Designing a minibinder against ribosomal protein uL18

A protein surface that mixes charged side chains with exposed strands and loops poses an awkward chemical problem. Its polar groups are already well served by water, so a binder must replace the hydrogen bonds it displaces while finding enough nonpolar surface to bury. Here that surface belongs to uL18, a protein of the large ribosomal subunit.

The target sequence: MSTKSRESQRVARHRRVRKKVRGVPERPRLAVFRSLRHISAQVIDDVSGKTLCAVTTASKEFRAAHPDAGNVQAAAKAGELIGKRMKEAGISAVVFDRGGYLYHGRVKAFAEGAREAGIEF

The starting design, a helical minibinder of 89 residues: SINAFIDFVAFMFGLDSSKELREALEAVREAIENGKKDDPDKTVDRIFRIFETLAELSKNEEEYEDLREMLQQFFRRNRKEFKAAIEAQ

The predicted pose of the binder on its target:
């Protein structure tokens, strides 16, 4: 007997296909990474392979302004900050890559912060 | 791409212009060049270990395990892209 079922393998392939997200210069990819205490994100032009801007709640500057970086309020501020950085770089629309995280908690707060800064996705 | 990864890691650790960051970036470049002759999976693992070591040397001790976890997630999500970039060199 196989150690993996055909159904399990089929589900894994479908999830990989559905999770494939690519950005282009006019609509780059906003990729989010989350740990226990921090959230980080980068805006990537997948054609050139360049990071156009980024944010992390782990930076000294961010922690100085937001000593508790692991809550939803800090995530919202990080979202607002990356949104402002995107606008300053001439970026108004992205493809959101939540990296398999559920859309709630800090990830949702981050996304809403970016939308409040005027970023479309 | 490798450049987008390097930019993100440098930003995440706040090491934009440090000597340690420049040395780590040079070690990454060397690992990529050697990786043309080796297994790409081993090269990605070596790159991860270079930045894991940088995290230790940066002495960001109160946040070390959390940042290490985020590095692991970054490498897992981007492993395929890193392998392709190494192979394209």
């Amino acid at each position: 007997m196989s150690t993996k079922s055909r159904e399990s393998q089929r589900v894994a392939r479908h999830r990989r296909v559905r999770k494939k997200v690519r950005g282009v210069p006019e609509r780059p990819r906003l990729a989010v990474f989350r740990s226990l205490r921090h959230i980080s994100a980068q805006v990537i032009d997948d054609v050139s392979g360049k990071t156009l801007c980024a944010v992390t709640t782990a930076s000294k500057e961010f922690r100085a302004a937001h000593p508790d970086a692991g809550n939803v309020q800090a995530a919202a501020k990080a979202g607002e900050l990356i949104g402002k950085r995107m606008k300053e770089a001439g970026i108004s629309a992205v493809v959101f890559d939540r990296g398999g995280y559920l859309y709630h908690g800090r990830v949702k707060a981050f996304a809403e912060g970016a939308r409040e800064a005027g970023i479309e996705f | 791409s490798i450049n987008a990864f390097i930019d993100f890691v440098a930003f995440m650790f706040g090491l934009d212009s440090s000597k340690e960051l420049r040395e780590a970036l040079e070690a990454v470049r060397e690992a990529i060049e050697n990786g043309k002759k080796d297994d790409p999976d081993k090269t990605v693992d070596r790159i991860f270990r270079i930045f894991e070591t940088l995290a230790e040397l940066s002495k960001n001790e109160e946040e070390y395990e959390d940042l290490r976890e985020m590095l692991q997630q970054f490498f897992r999500r981007n492993r395929k892209e890193f392998k392709a970039a190494i192979e394209a060199q």

All structures and binding effects described here come from computation, and none was measured in a laboratory. Each trial alters the best design so far, called the parent, and is compared with it. Changes always refer to binder residues. The first parent is the starting design, which the calculation cannot place on the target with confidence.

1. What does Met70Tyr do? It swaps a flexible side chain on helix 4 for an aromatic ring, and the methionine has no reliable contacts to report. The variant is expected to be a weaker binder. Its position on the target remains uncertain, so there is no structural explanation to offer.

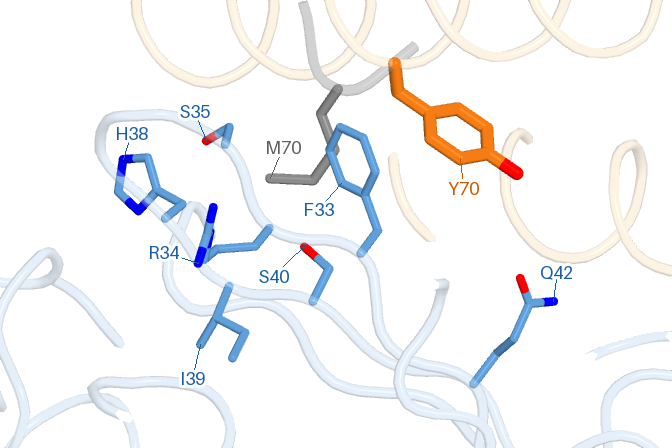
Met70Tyr near target Phe33, Arg34 and His38, with the old side chain gray, the new one orange and target residues blue. Each close-up shows one of several predicted models, with close polar atoms joined by dashes; some don't hold up in repeat predictions, and the text doesn't count them.

2. How does Asp7Ser + Phe8His + Glu63His + Arg77Trp fare? The first two positions lie on helix 1 and the others on helix 4, all without known partners. The calculation disfavors the set. Three charged side chains and a phenyl ring have been replaced, but the docking is still unresolved and no single change can be blamed.

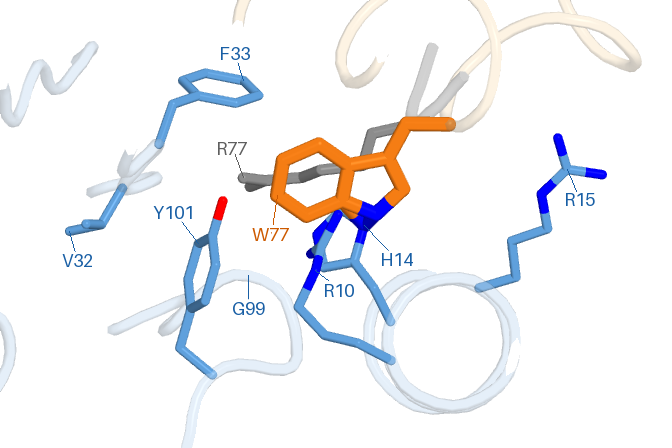
Arg77Trp with target His14, Phe33 and Tyr101.

3. What comes of Ala4Asp + Phe11His + Phe74Tyr + Arg77Glu? These residues, on the same two helices, also lack established contacts. The combination is predicted to diminish binding. It makes the binder more acidic, which might seem apt for a target rich in arginine and lysine, yet no dependable binding mode emerges.

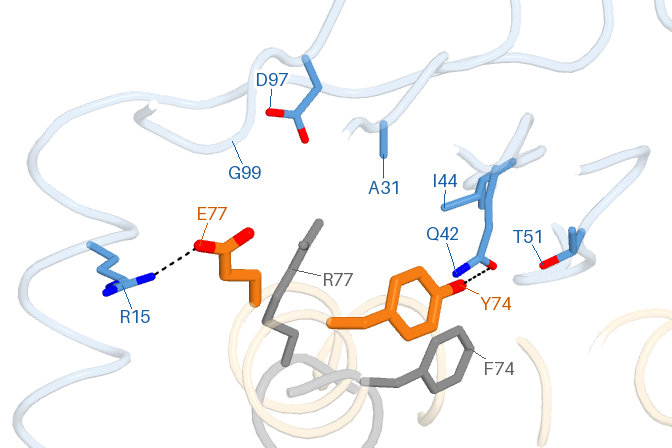
Arg77Glu and Phe74Tyr with target Arg15, Gln42 and Asp97.

4. How does the binder respond to Phe8Asn + Asp66Asn + Phe74Val + Arg77Val? Two aromatic rings and two charges are removed, none with a defined role at the interface. The result is predicted to be damaging. Less nonpolar surface to bury could be a factor, though the variant cannot be placed well enough to tell.

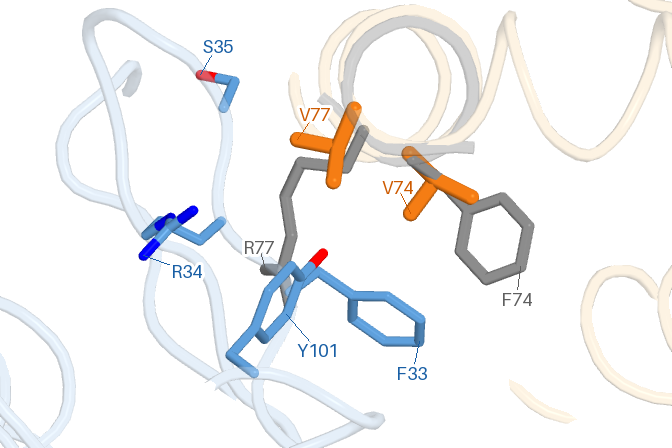
Arg77Val and Phe74Val with target Phe33, Arg34 and Tyr101, the old binder overlaid on the new pose.

5. What about Ala4Ser + Phe11Leu + Asp66Ser + Arg77Val? The old residues on helices 1 and 4 again have no trustworthy contacts. A weaker binder is expected. Its orientation stays unsettled, leaving the cause unknown.

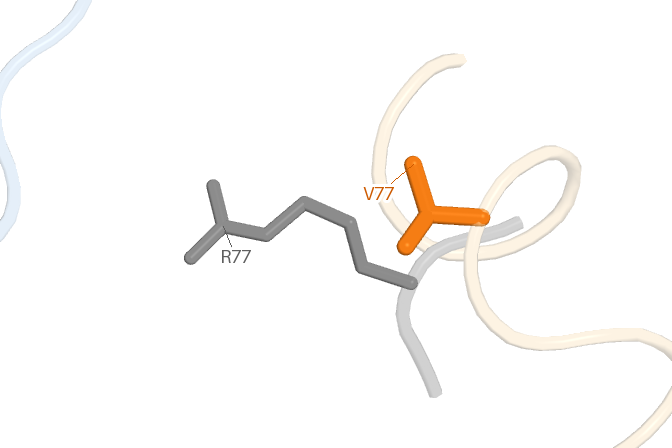
Arg77Val, with the old binder overlaid on the new pose and no target residue near enough to draw.

6. What is the effect of Glu63Tyr? An acid on helix 4, with no assigned partner, becomes a neutral aromatic residue. This change is disfavored by the calculation. The lost negative charge may matter against so basic a target, but there is no reliable complex in which to check that idea.

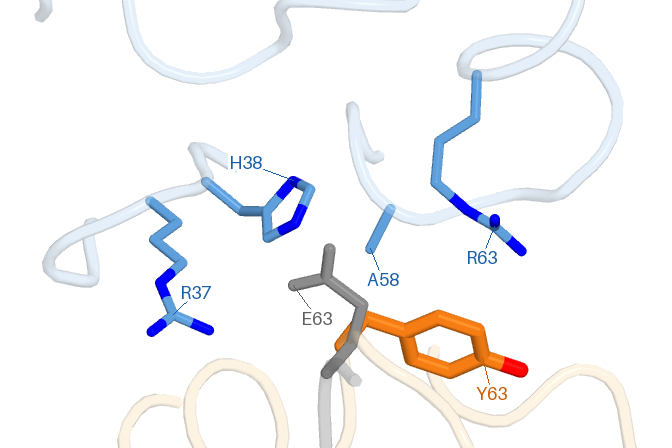
Glu63Tyr with target Arg37, His38 and Arg63.

7. Where does Ala4Gly + Asp7Pro + Asp66Asn + Gln73Glu lead? It alters two positions each on helices 1 and 4, where contacts are still undefined. Binding is predicted to diminish, and the placement remains uncertain. Glycine and proline both tend to destabilize helices, so a disturbed helix 1 is one possible cause.

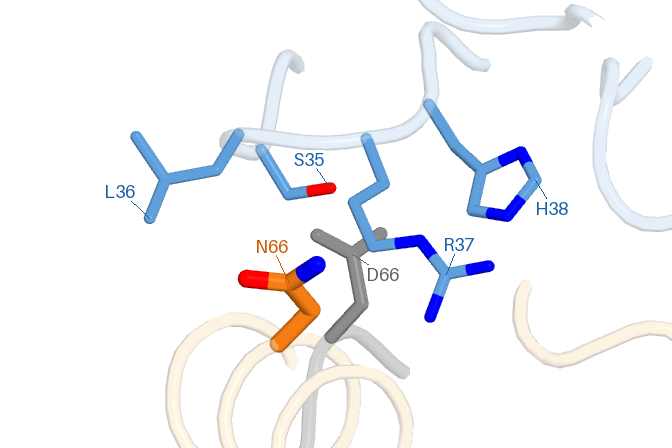
Asp66Asn with target Ser35, Leu36, Arg37 and His38.

8. What happens with Phe5His? A phenyl ring on helix 1, without known contacts, gives way to a smaller, polar ring. The change is predicted to boost binding greatly, and this design becomes the parent. The binder now docks in a defined way, although its His5 only grazes target Gln42 and Ile44. So light a contact does not explain the gain. Histidine may instead change how helix 1 settles, letting its neighbors engage.

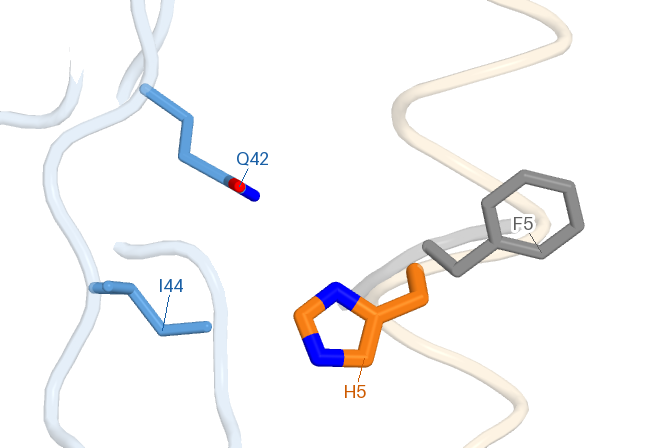
Phe5His with target Gln42 and Ile44.

9. What does Glu81Arg bring? It reverses a charge on helix 4, where the glutamate makes no lasting contact with the target. The change is predicted to be tolerated, with essentially no difference, and the parent is kept. The new arginine lies close to the like charge of target Arg29, apparently at little net cost.

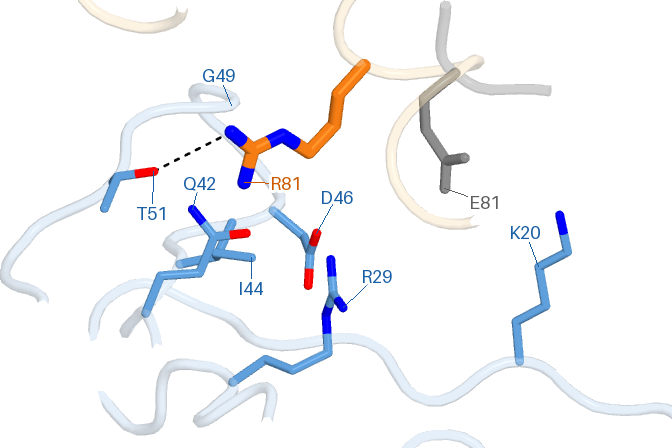
Glu81Arg with target Arg29, Ile44 and Asp46.

10. How does Asn78Gly play out? The asparagine, on helix 4, just brushes target Phe33. The variant is expected to be a much weaker binder, and it no longer docks reliably. The lost contact seems too small to account for this. More plausibly, glycine's flexibility loosens the helix that faces the target.

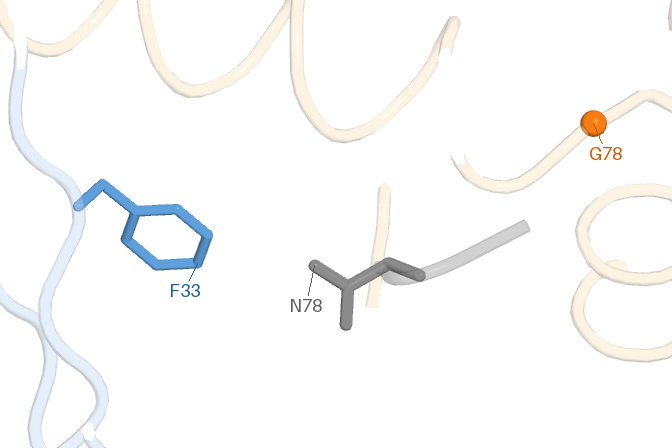
Asn78Gly with target Phe33, the variant overlaid on the parent's pose.

11. What follows from Ala4Gly + Phe8Arg + Asp66Ser + Met70His? On helix 1, Ala4 rests against target Lys50, while Phe8 covers target Phe33, Ser40, Ala41, Gln42 and Ala54. On helix 4, Asp66 hydrogen bonds to target Ser35 and the backbone of Leu36 and Arg37, and Met70 nestles among target Phe33, Arg34, Ser35 and His38. The set is predicted to be severely damaging, and the defined docking disappears. Nonpolar packing and loop hydrogen bonds are probably disrupted together, so their shares cannot be separated.

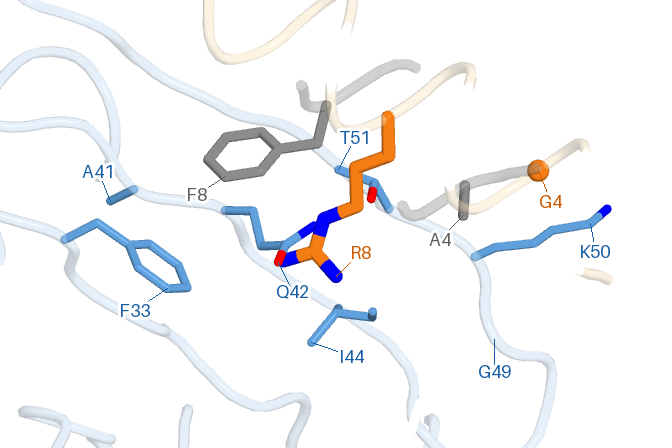
Phe8Arg and Ala4Gly with target Phe33, Gln42 and Lys50, the variant overlaid on the parent's pose.

12. What does Arg77Asn do to the interface? This helix 4 arginine forms a salt bridge with target Asp97, hydrogen bonds to the backbone of target Val32 and lies against target Phe33 and Gly99. The calculation strongly disfavors the change. Asparagine finds a hydrogen bond to target His14 instead, but it probably lacks the reach and charge to do the arginine's jobs.

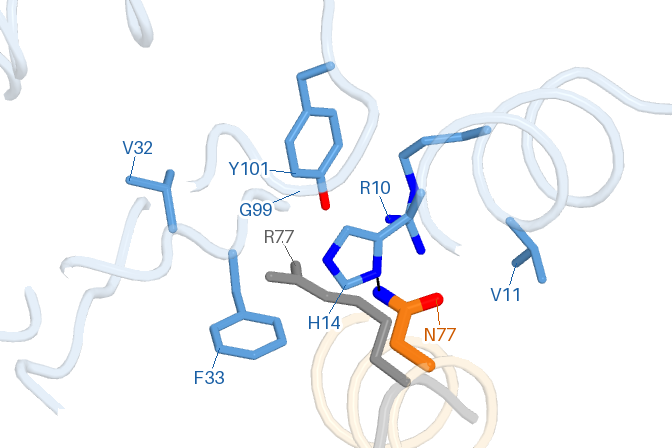
Arg77Asn with target His14, Val32 and Phe33.

13. And what of Arg77Gly? The same arginine, with its links to target Val32 and Asp97, now loses its side chain entirely. Binding is predicted to fall sharply, and the variant cannot be placed with confidence. Since asparagine also fares badly, the missing arginine interactions are the likely shared cause, with glycine perhaps weakening the helix as well.

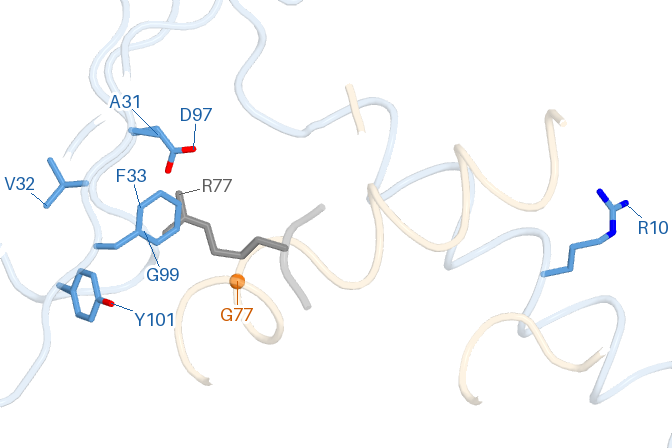
Arg77Gly with target Val32, Phe33 and Asp97.

14. How does Glu63Ser compare? The binder's Glu63, on helix 4, forms a salt bridge with the target's Arg63. A far weaker binder is expected. Serine makes only glancing contact with target His38, and other contacts shift: binder Met70 leaves target Arg34, and binder Gln73 stops packing against target Tyr101. Binder Arg77 and Glu81 pick up target His14 and Arg18, respectively. The original salt bridge may therefore help position the whole helix.

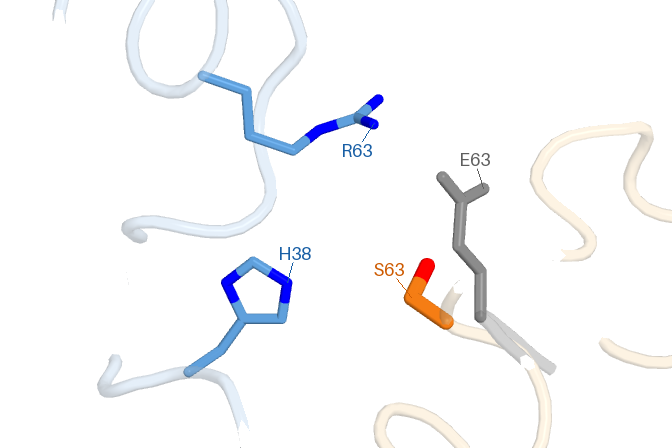
Glu63Ser with target His38 and Arg63.

15. What results from Glu62Ala + Glu69Asp + Met70Phe + Gln73Lys? Along helix 4, Glu62 pairs with target Arg37, Glu69 leans on target Ser35, and Met70 fills the space by target Phe33 and His38. Gln73 hydrogen bonds to target Tyr101 and the Arg34 backbone. The combination is predicted to diminish binding. Ala62 hardly reaches target Arg37, Phe70 and Lys73 pack only against target Phe33, and binder Arg77 loses its salt bridge to target Asp97. There are gains, including backbone hydrogen bonds from binder Asp69 to target Leu36 and from binder Ala4 to target Gly49, but they apparently do not cover the losses.

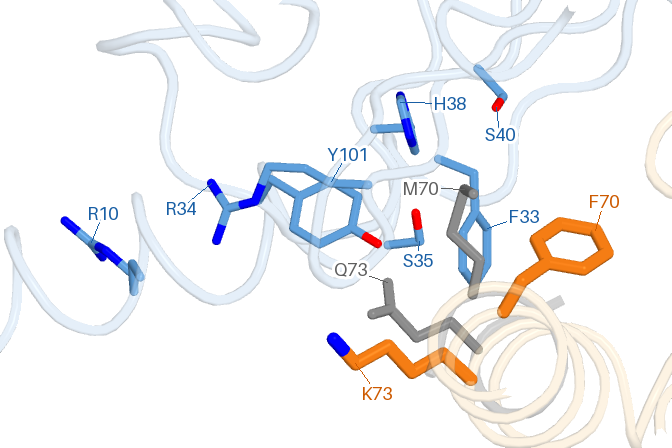
Met70Phe and Gln73Lys with target Phe33, Arg34 and Tyr101.

16. What is the outcome of Phe8Leu + Glu62Asp + Gln73Trp + Arg77Trp? In the parent, these positions contact target Phe33, Arg37, Tyr101 and Asp97, respectively, among others. The set is heavily disfavored by the calculation, and no reliable docking survives. Bulky tryptophans are unlikely to reproduce the polar network they replace. Losing Arg77 could be enough, given trials 12 and 13, although the other changes may contribute.

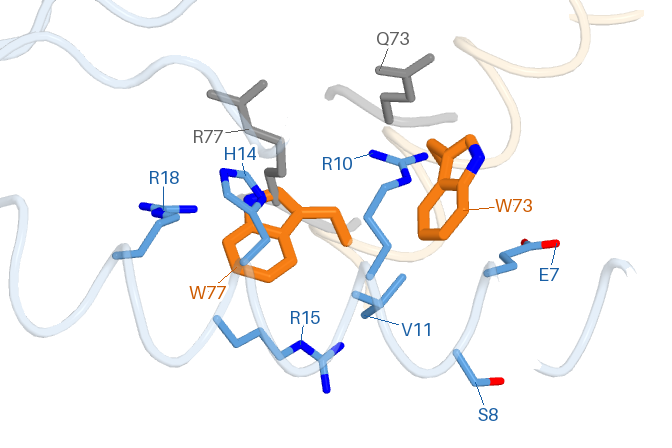
Arg77Trp and Gln73Trp with target Arg10, His14 and Arg18.

17. What difference does Ala4Asn make? The alanine, near the start of helix 1, sits against target Lys50. The change is predicted to be advantageous, and the variant becomes the parent. Asparagine packs against the same lysine, so the contacts do not explain the improvement. Its amide may simply suit this polar edge of the site.

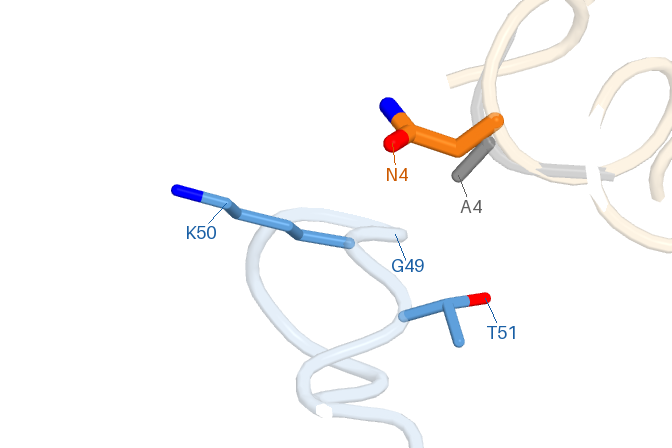
Ala4Asn with target Gly49, Lys50 and Thr51.

18. How does Thr43Val + Phe74Tyr + Asn78Thr + Glu81Arg turn out? Thr43, on helix 3, has no lasting target contact. On helix 4, Phe74 packs against target Phe33, Asn78 skims target Arg18 and Phe33, and Glu81, in this parent, forms a salt bridge with target Arg18. The variant is expected to be a stronger binder, and all four changes are kept. Val43 stays clear of the target, Tyr74 still meets target Phe33, and Thr78 touches it lightly. Arg81 pairs with target Asp46 and hydrogen bonds to the target's Val21 backbone, despite Arg29 nearby. Elsewhere, binder Asn4 gains packing on target Gly49, while binder Phe8 loses target Ser40. The new arginine contacts may help, but Glu81Arg alone was neutral in trial 9, so the credit belongs to the set.

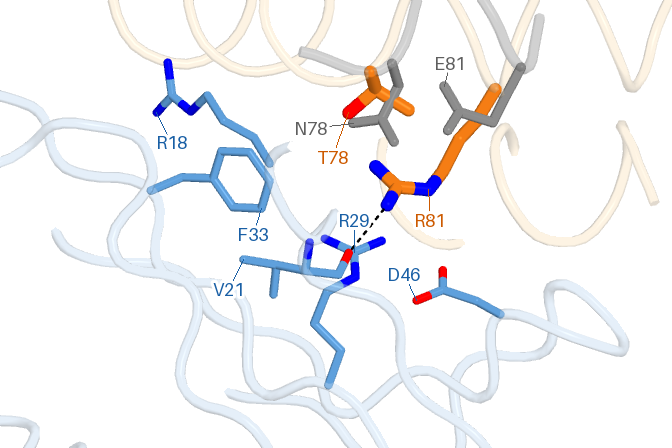
Glu81Arg and Asn78Thr with target Val21, Arg29, Phe33 and Asp46.

The best design overall carries Ala4Asn + Phe5His + Thr43Val + Phe74Tyr + Asn78Thr + Glu81Arg. It has a confidently modelled interface and is predicted to bind far better than the starting design.

The final sequence: SINNHIDFVAFMFGLDSSKELREALEAVREAIENGKKDDPDKVVDRIFRIFETLAELSKNEEEYEDLREMLQQYFRRTRKRFKAAIEAQ

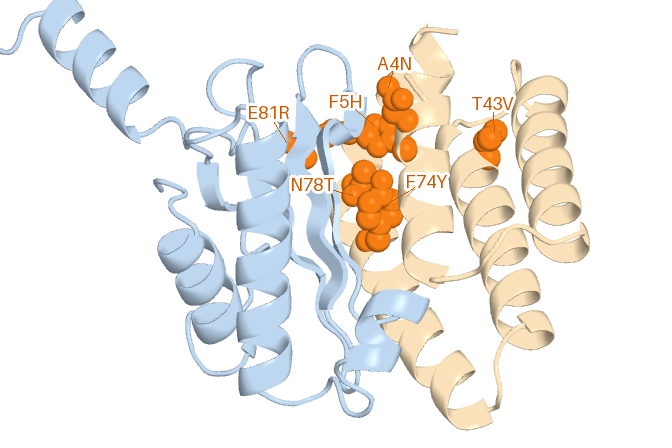
The final complex, with the target pale blue, the binder pale orange and side chains that differ from the start as orange spheres.

What does this target want? The predictions favor a nonpolar center surrounded by well-placed polar groups. Binder Phe8, Met70 and Tyr74 gather around target Phe33, and binder Phe11 covers the target strand from Ala54 to Thr56. Changes at these positions were nearly always made in groups, so the case for large nonpolar side chains rests mainly on the modelled contacts.

Around that center, the predictions favor charges matched to local partners. The clearest case is binder Arg77, which reaches target Asp97 and nearby backbone groups. At the other end of helix 4, acidic Glu62 and Asp66 suit the target loop from Ser35 to Arg37, while the binder's Gln73 amide links target Arg34 and Tyr101. Glutamate is also preferred at binder position 63, although its salt bridge is not among the final contacts. Arginine fits at binder position 81 alongside its companion changes. On helix 1, histidine at position 5 and asparagine at position 4 are each favored, for reasons the contacts leave open.

The predictions argue against replacing binder Arg77, removing the charge at position 63, putting glycine at position 78 or making the nonpolar center polar. They also urge care with residues that scarcely touch the target, since positions 5 and 78 produce some of the largest computed effects.